The starting design is a 126-residue nanobody directed at a class I SAM-dependent methyltransferase from Flavobacterium sp. All structures and binding effects described here are predictions from computer-generated interfaces, with nothing measured.

Target: MKNTIRWIKKKFSWNLKYFQGKWKFMETENIRYESIYKLINVKDTKYAILDLGCGYGTLLKYFKKEDYSNYLGVDLSNYVISKAKKRNYLKSDFLSYNIQKFTPQTKFDVIIFNEVIYYLDNPLKELVRYSNYLNEGGFIIISIFGVREDLIEQFKEKLNLESHVTIKKDDRLIWGLSKFTKKI

Starting design: QVQLQESGGGLVQAGGSLRLSCAASGNVSSIANYGWYRQAPGKERELVASITSAGITNYADSVKGRFTISRDNAKNTVYLQMNSLKPEDTAVYYCAAIGYTIETTGYLIDVDYDYWGQGTQVTVSS

Backbone model:
């Protein structure tokens, strides 16, 4: 309850920034989504994708329908999910739910924490929990505004960091993107 | 409002070298990353090298060790030194620029840049 309220507050603060004329962050949204797509590095395999914090499903604009077998987007906002559904992306489903309480019913090749992991009560615990829903050879993508190296170091204790991308404007960090695989 | 102009392309024998240049003009203070892309006939455009304003470079695996990207910020010019050229390097080479620094850990991320040159042909004969 307290943690859910904190997650909602953080999401509202982010949206208010965009509405209040901080539209330069909106310009970086394209490069963030394009970078997530390229970091996934789709090959001949059709990926099953879980997008946690999916928003309007905007990530799917960057995918060809041949790139994925199915996509599940999860976001807390009923409004955003209703809008995402109306975009009629092929092979996609959308769910309005709290990702801290969500239990996937199947495994995925790619699980994305899409600007949500730093809002969770225990980011490392949730990361490890969701990693159990990866298919063999699957991986996790984490997108973080402002990077949060403290969190990345915690995650490296339990998962293998394969790749990391930072995007900056002038001296200011905008996005940190990380690709993690399970340790075996 | 950035203009990019490539030069230095041409015909070269396999094993040879070429140096491409790209002069930037206009609002050049807005540029953070330069990249060199190439497009072979019938293929998609690919990023082969990138360089940040701080001089951090990344390369595609296909050119690593053979190509060197560099920049001269005083002249607003970026270079691609291409050594040990192969027929597979035959393509139109494009200079590109973007206003964001993209830093990676030893690999190339191929995002679409904002500004593009007209391209210069590189042909490597066997």
């Amino acid at each position: 309850m307290k943690n859910t309220i904190r997650w909602i507050k953080k999401k509202f603060s982010w949206n208010l920034k965009y509405f209040q004329g901080k539209w330069k962050f909106m310009e970086t949204e394209n490069i963030r989504y394009e970078s997530i797509y390229k970091l996934i590095n789709v090959k001949d395999t059709k990926y099953a994708i879980l997008d946690l914090g999916c928003g309007y499903g905007t990530l799917l604009k960057y995918f060809k329908k041949e790139d994925y077998s199915n996509y599940l987007g999860v976001d807390l906002s009923n409004y955003v999910i209703s809008k995402a559904k109306k975009r009629n992306y092929l092979k996609s489903d959308f769910l309005s739910y709290n990702i801290q309480k969500f239990t996937p019913q199947t495994k995925f090749d790619v699980i994305i924490f899409n600007e949500v992991i730093y809002y969770l009560d225990n980011p490392l615990k949730e990361l490890v929990r969701y990693s159990n829903y990866l298919n063999e050879g699957g991986f996790i993508i984490i997108s973080i505004f402002g990077v949060r190296e403290d969190l990345i170091e915690q995650f490296k204790e339990k998962l293998n960091l394969e790749s990391h991308v930072t995007i900056k404007k002038d001296d200011r960090l905008i996005w940190g993107l990380s690709k993690f695989t399970k340790k075996i | 409002q950035v203009q990019l102009q490539e030069s230095g392309g041409g015909l070269v024998q396999a094993g040879g070298s070429l140096r491409l240049s790209c002069a930037a003009s206009g609002n050049v203070s807005s540029i953070a990353n330069y990249g060199w892309y190439r497009q072979a006939p019938g293929k998609e455009r690919e990023l082969v090298a990138s360089i940040t304003s701080a001089g951090i470079t990344n390369y595609a695996d296909s050119v690593k060790g053979r190509f060197t990207i560099s920049r001269d910020n005083a002249k607003n010019t970026v270079y691609l030194q291409m050594n040990s050229l192969k027929p597979e390097d035959t393509a139109v080479y494009y200079c590109a620029a973007i206003g964001y620094t993209i830093e990676t850990t030893g690999y190339l991320i191929d995002v679409d840049y904002d500004y593009w040159g007209q391209g210069t042909q590189v042909t490597v004969s066997s």

Residues are numbered sequentially along each chain, without antibody numbering. The binder docks almost entirely through CDR3, where every mutation falls. Its residues 99–107 run along a target strand spanning E162–K169, while its residues 109–112 lie against a target helix bearing I31, E34, S35, K38 and L39. Framework residue E44 adds a salt bridge to target K64.

## Mutant 1

In G99L's parent, the starting design, G99 makes a backbone hydrogen bond to target K169 and Y107 rests on target L39 and S163. The mutant carrying G99→L + Y107→R is expected to be a far weaker binder. It has no reliable pose, and either the added bulk or the added charge could be responsible.

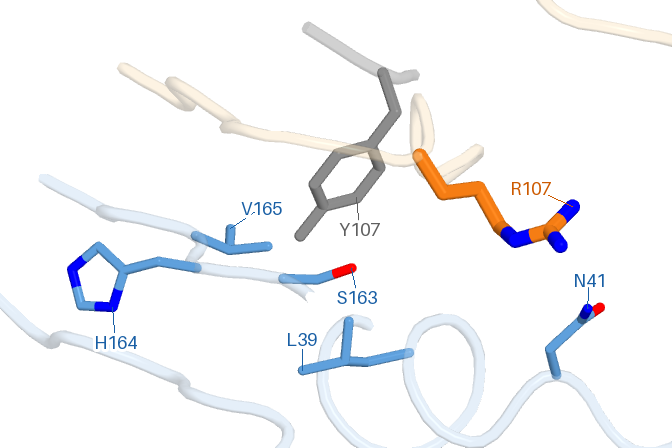
Y107→R near target L39, S163 and V165, with the old side chain gray, the new one orange and target residues blue. The close-ups each come from a single predicted structure, whose polar contacts are dashed; a bond that most other predictions lack is treated as absent in the text.

## Mutant 2

I102→F + D112→A alters a contact with target I31 and an aspartate that bonds through its backbone to target E34, despite their like charges. A much weaker binder is expected. No dependable pose emerges, so the two effects cannot be separated.

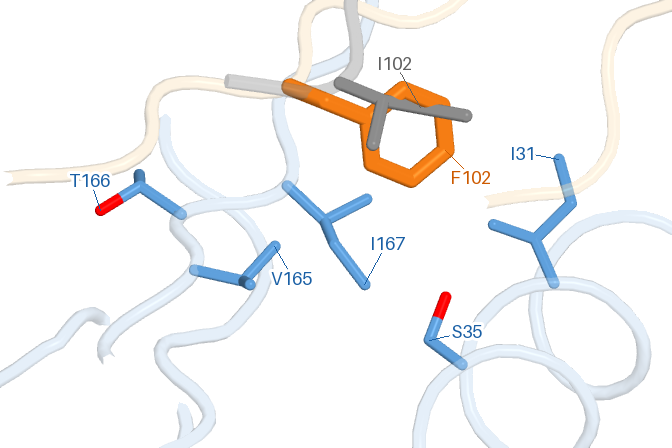
I102→F near target I31, V165 and I167.

## Mutant 3

D110→I replaces a residue whose backbone bonds to target K38. This mutant is also expected to bind far more weakly, and its placement is uncertain. Isoleucine could in principle keep a backbone bond, so the contacts leave the loss unexplained.

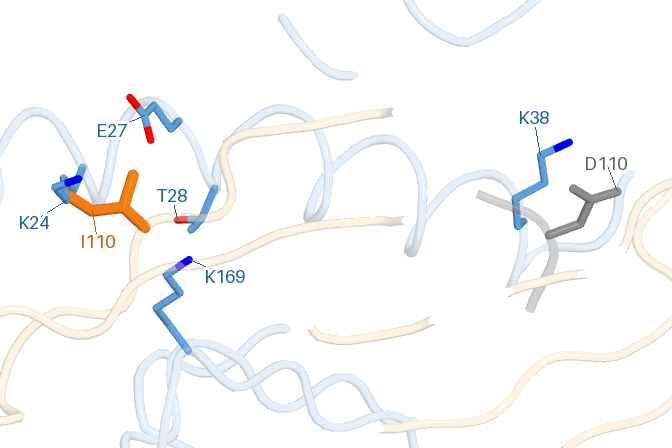
D110→I overlaid on the earlier pose, with target K24, T28 and K38.

## Mutant 4

T105→I + Y107→P + D112→T changes residues that touch target H164, L39/S163 and E34, respectively. The result is expected to be a far stronger binder and becomes the working design.

I105 pairs backbone to backbone with target H164, P107 only grazes the strand, and T112 keeps the backbone bond to target E34 while adding another hydrogen bond to it. Binder T104 and I109 lose their packing on target V165 and K38, respectively. Longer strand pairing and relief of charge repulsion are plausible reasons for the gain, but no mutation is isolated.

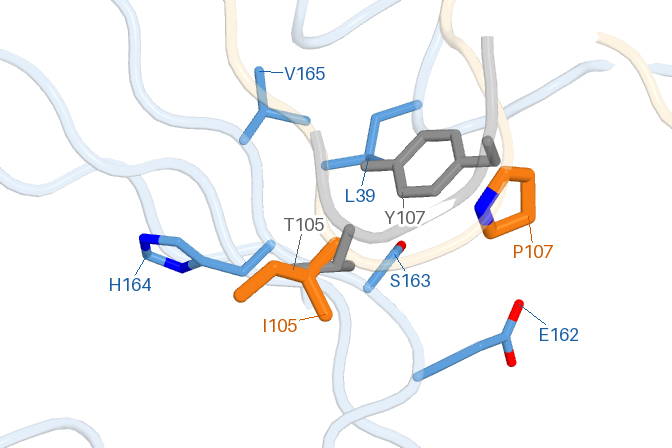
Y107→P and T105→I beside target L39, S163 and H164.

## Mutant 5

G99→Y + T104→M enlarges the glycine bonded to target K169 and a threonine that brushes target H164 and V165. The expectation is a much weaker binder than the working design. No convincing pose is found, perhaps because the larger side chains crowd the strand.

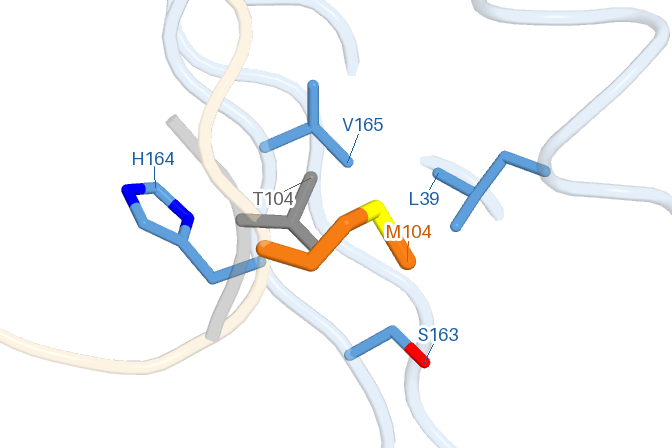
T104→M beside target H164 and V165.

## Mutant 6

I98→N affects a residue in only marginal contact with target I31. The mutant is expected to be a far weaker binder and lacks a settled pose. So small a contact does not explain this, and an effect on the loop's own shape is possible.

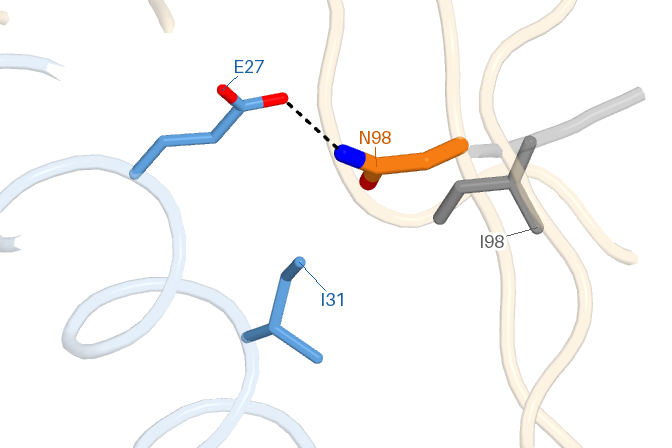
I98→N near target E27 and I31.

## Mutant 7

T101→Y + G106→T + D110→F alters backbone partners of target K168 (T101) and K38 (D110), plus a glycine skimming target E162 and S163. Together they are expected to give a far weaker binder, with no trustworthy pose. D110 is a suspect, since replacing it alone had a similar effect.

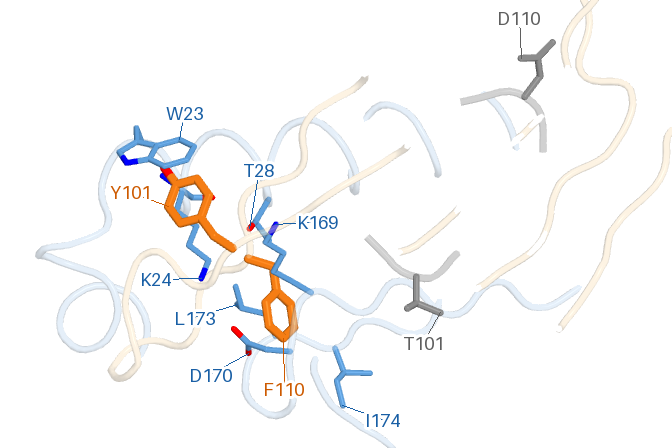
D110→F and T101→Y overlaid on the earlier pose, with target W23, K24 and K169.

## Mutant 8

T104→Y puts a ring where threonine lightly touches target H164 and V165. A weaker binder is expected. Y104 packs on target V165 and I105 on target H164, but binder I109, D110 and V111 each lose a helix contact. The strand apparently gains at the helix's expense.

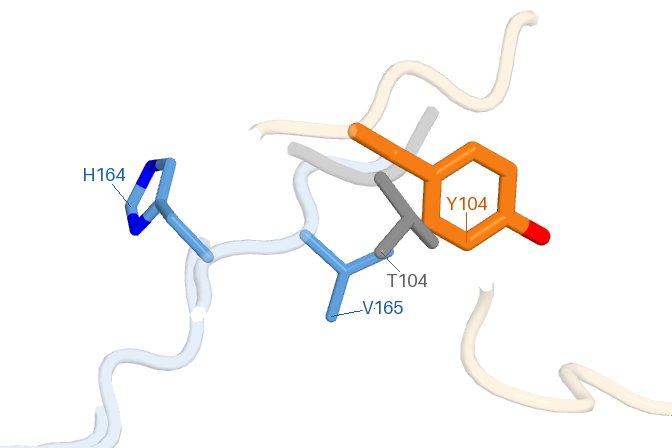
T104→Y beside target H164 and V165.

## Mutant 9

Y100→K exchanges a tyrosine that nestles against target T28, I31, I167 and K169. This is expected to make a much weaker binder, and the pose becomes indeterminate. Lysine probably cannot replace the ring's broad packing, and it may repel target K169.

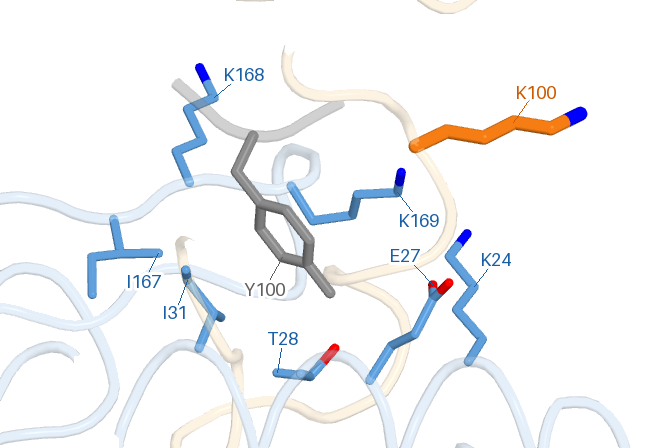
Y100→K overlaid on the earlier pose, with target I31, I167 and K169.

## Mutant 10

I102→L shifts a branch point in the side chain resting on target I31. The mutant is expected to be a far weaker binder. The pose moves, L102 meets target K22, W23 and F25 instead, and binder I109 leaves target S35. Shape seems to matter here beyond hydrophobicity alone.

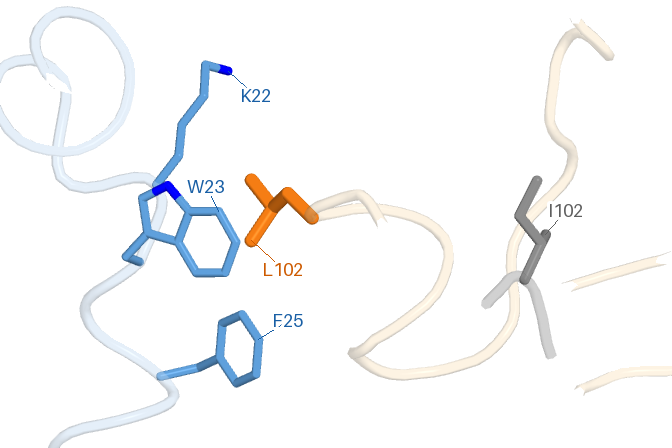
I102→L with target K22, W23 and F25, the previous binder overlaid on the new pose.

## Mutant 11

G99→A adds a methyl group to the residue whose backbone bonds to target K169. It is expected to yield a weaker binder. A99 scarcely reaches K169, and although binder I109 gains target K38, D110 and V111 lose helix contacts. The loop may need glycine's small size or flexibility, consistent with the leucine and tyrosine mutants.

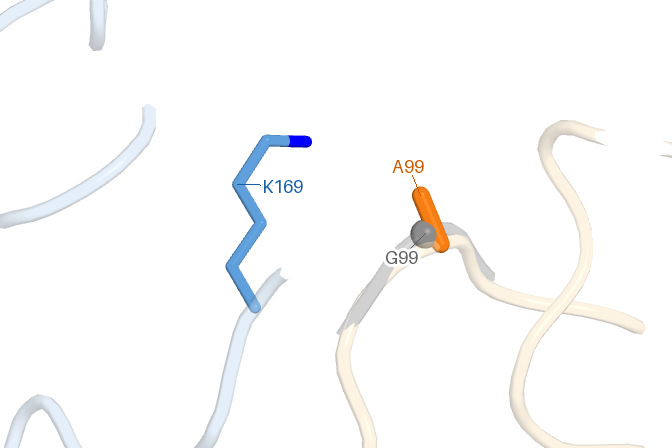
G99→A beside target K169.

## Mutant 12

Y100→M + I105→V + P107→I changes the ring on target I31 and I167, the backbone partner of target H164, and a proline grazing target E162 and S163. A far weaker binder is expected, and no clear pose results. Loss of the ring would echo Y100→K, though the other mutations may contribute.

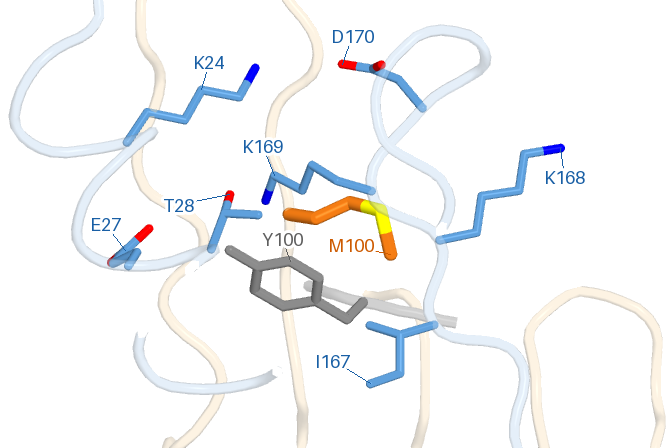
Y100→M overlaid on the earlier pose, with target T28, I167 and K169.

## Mutant 13

V111→S makes a residue lying on target E34 and S35 smaller and polar. The mutant is expected to be a much weaker binder. S111 hardly meets S35, and its neighbors D110 and T112 lose their backbone bonds to the helix. Valine's packing probably holds this segment in place.

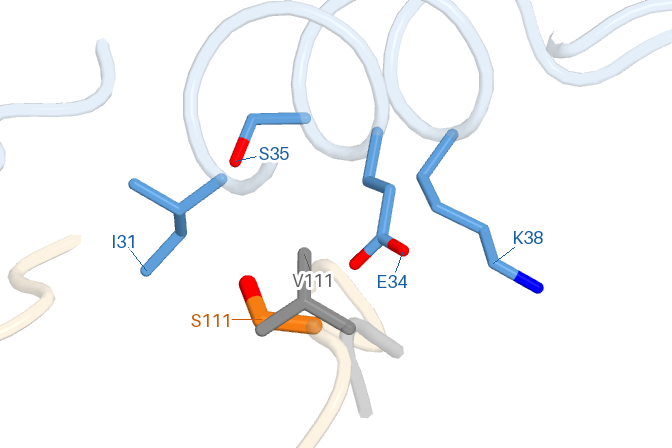
V111→S beside target E34, S35 and K38.

## Mutant 14

I109→L reshapes a side chain set against target S35, L39 and V165. This mutant is expected to be a stronger binder and is carried forward as the working design. L109 keeps those contacts and adds target K38, suggesting that leucine better fills the space between helix and strand.

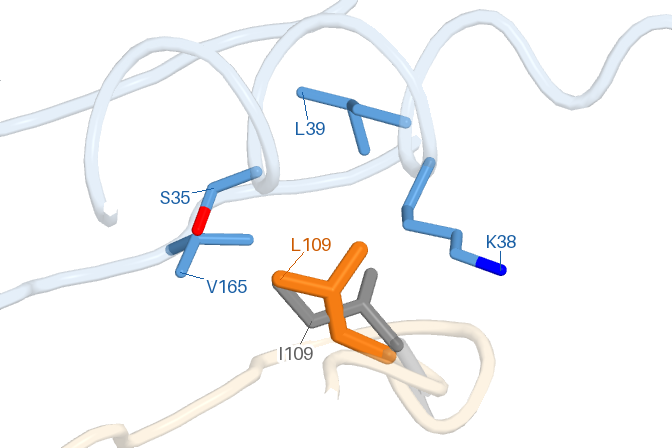
I109→L among target S35, K38, L39 and V165.

## Mutant 15

E103→W replaces the residue paired through its backbone with target T166. The expected result is a far weaker binder. W103 keeps that bond and packs on T166, but the pose shifts and binder V111 loses target E34. The bulky ring may disturb how the loop sits.

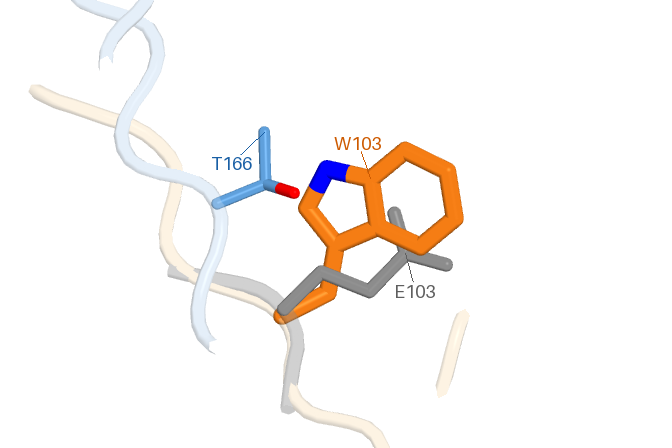
E103→W beside target T166.

## Mutant 16

V111→Q lengthens a side chain now touching target I31, E34 and S35. It is expected to give a much weaker binder. Q111 hydrogen-bonds to S35 and binder G99 bonds to target K169, but valine's packing and the D110 bond to target K38 disappear. As with serine, a polar group seems a poor substitute.

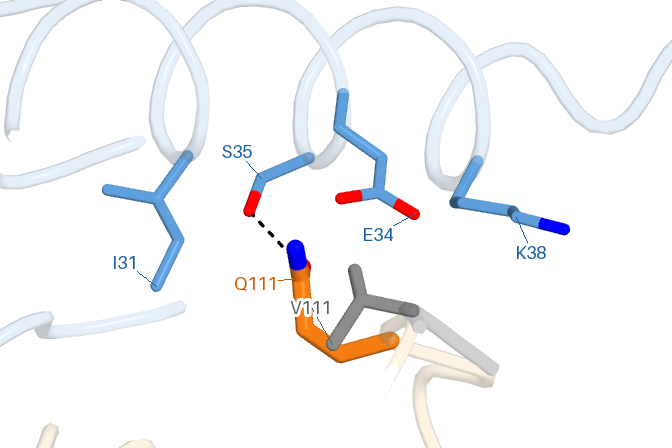
V111→Q among target I31, E34, S35 and K38.

## Mutant 17

I98→L + T101→A + E103→W alters a faint contact with target I31 and the backbone partners of target K168 and T166. The combination is expected to be a far weaker binder. Both backbone bonds survive, but L98 has no consistent contact, and binder Y100, I102 and L109 each lose some packing. E103→W may suffice to explain this, given its effect alone.

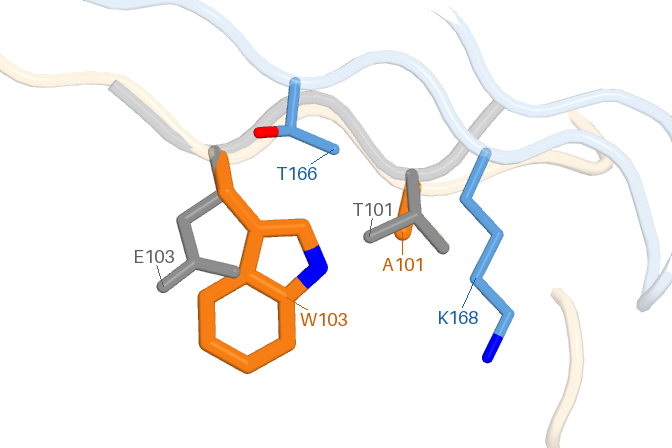
E103→W and T101→A beside target T166 and K168.

## Mutant 18

I98→T + T101→Y changes the residue brushing target I31 and the one paired with target K168. A stronger binder is expected, and both mutations are kept.

T98 makes no lasting target contact. Y101 retains the backbone bond and also packs on K168, while binder I102 gains target I167. A ring lying along the lysine's aliphatic chain may help, though neither mutation is tested alone. The result also suggests that T101→Y was not the main liability in mutant 7.

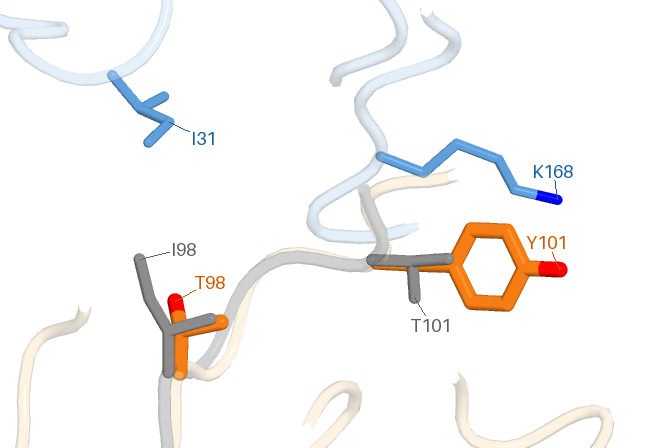
T101→Y and I98→T near target K168 and I31.

## What the predictions favor

The best design overall carries I98→T + T101→Y + T105→I + Y107→P + I109→L + D112→T. It has a confidently modelled interface and is expected to be a far stronger binder than the starting design.

Final design: QVQLQESGGGLVQAGGSLRLSCAASGNVSSIANYGWYRQAPGKERELVASITSAGITNYADSVKGRFTISRDNAKNTVYLQMNSLKPEDTAVYYCAATGYYIETIGPLLDVTYDYWGQGTQVTVSS

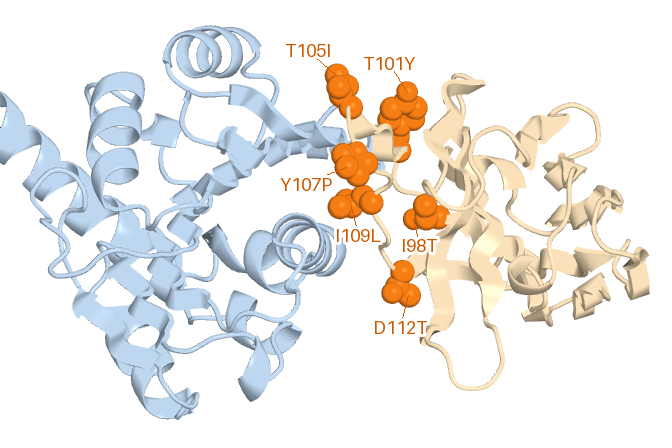
The final complex, with the target pale blue, the binder pale orange and the changed side chains as orange spheres.

The predictions favor a CDR3 that holds the target's strand and helix together. Along the strand, binder positions 101, 103 and 105 pair through their backbones with target K168, T166 and H164. Between helix and strand, they favor an aromatic at 100, where tyrosine also bonds to target E29 in the final design, along with isoleucine at 102 and leucine at 109.

On the helix, the preferred set is aspartate at 110 bonded to target K38, a compact hydrophobe at 111, and neutral threonine at 112 facing target E34. Support for T112, like that for T98, Y101, I105 and P107, comes only from combined mutations.

The predictions argue against adding a side chain at 99, large rings at 103 or 104, hydrophobes at 110, polar residues at 111, and N98, K100 or L102. A new local contact tends not to pay when it loosens the binder's hold on the helix.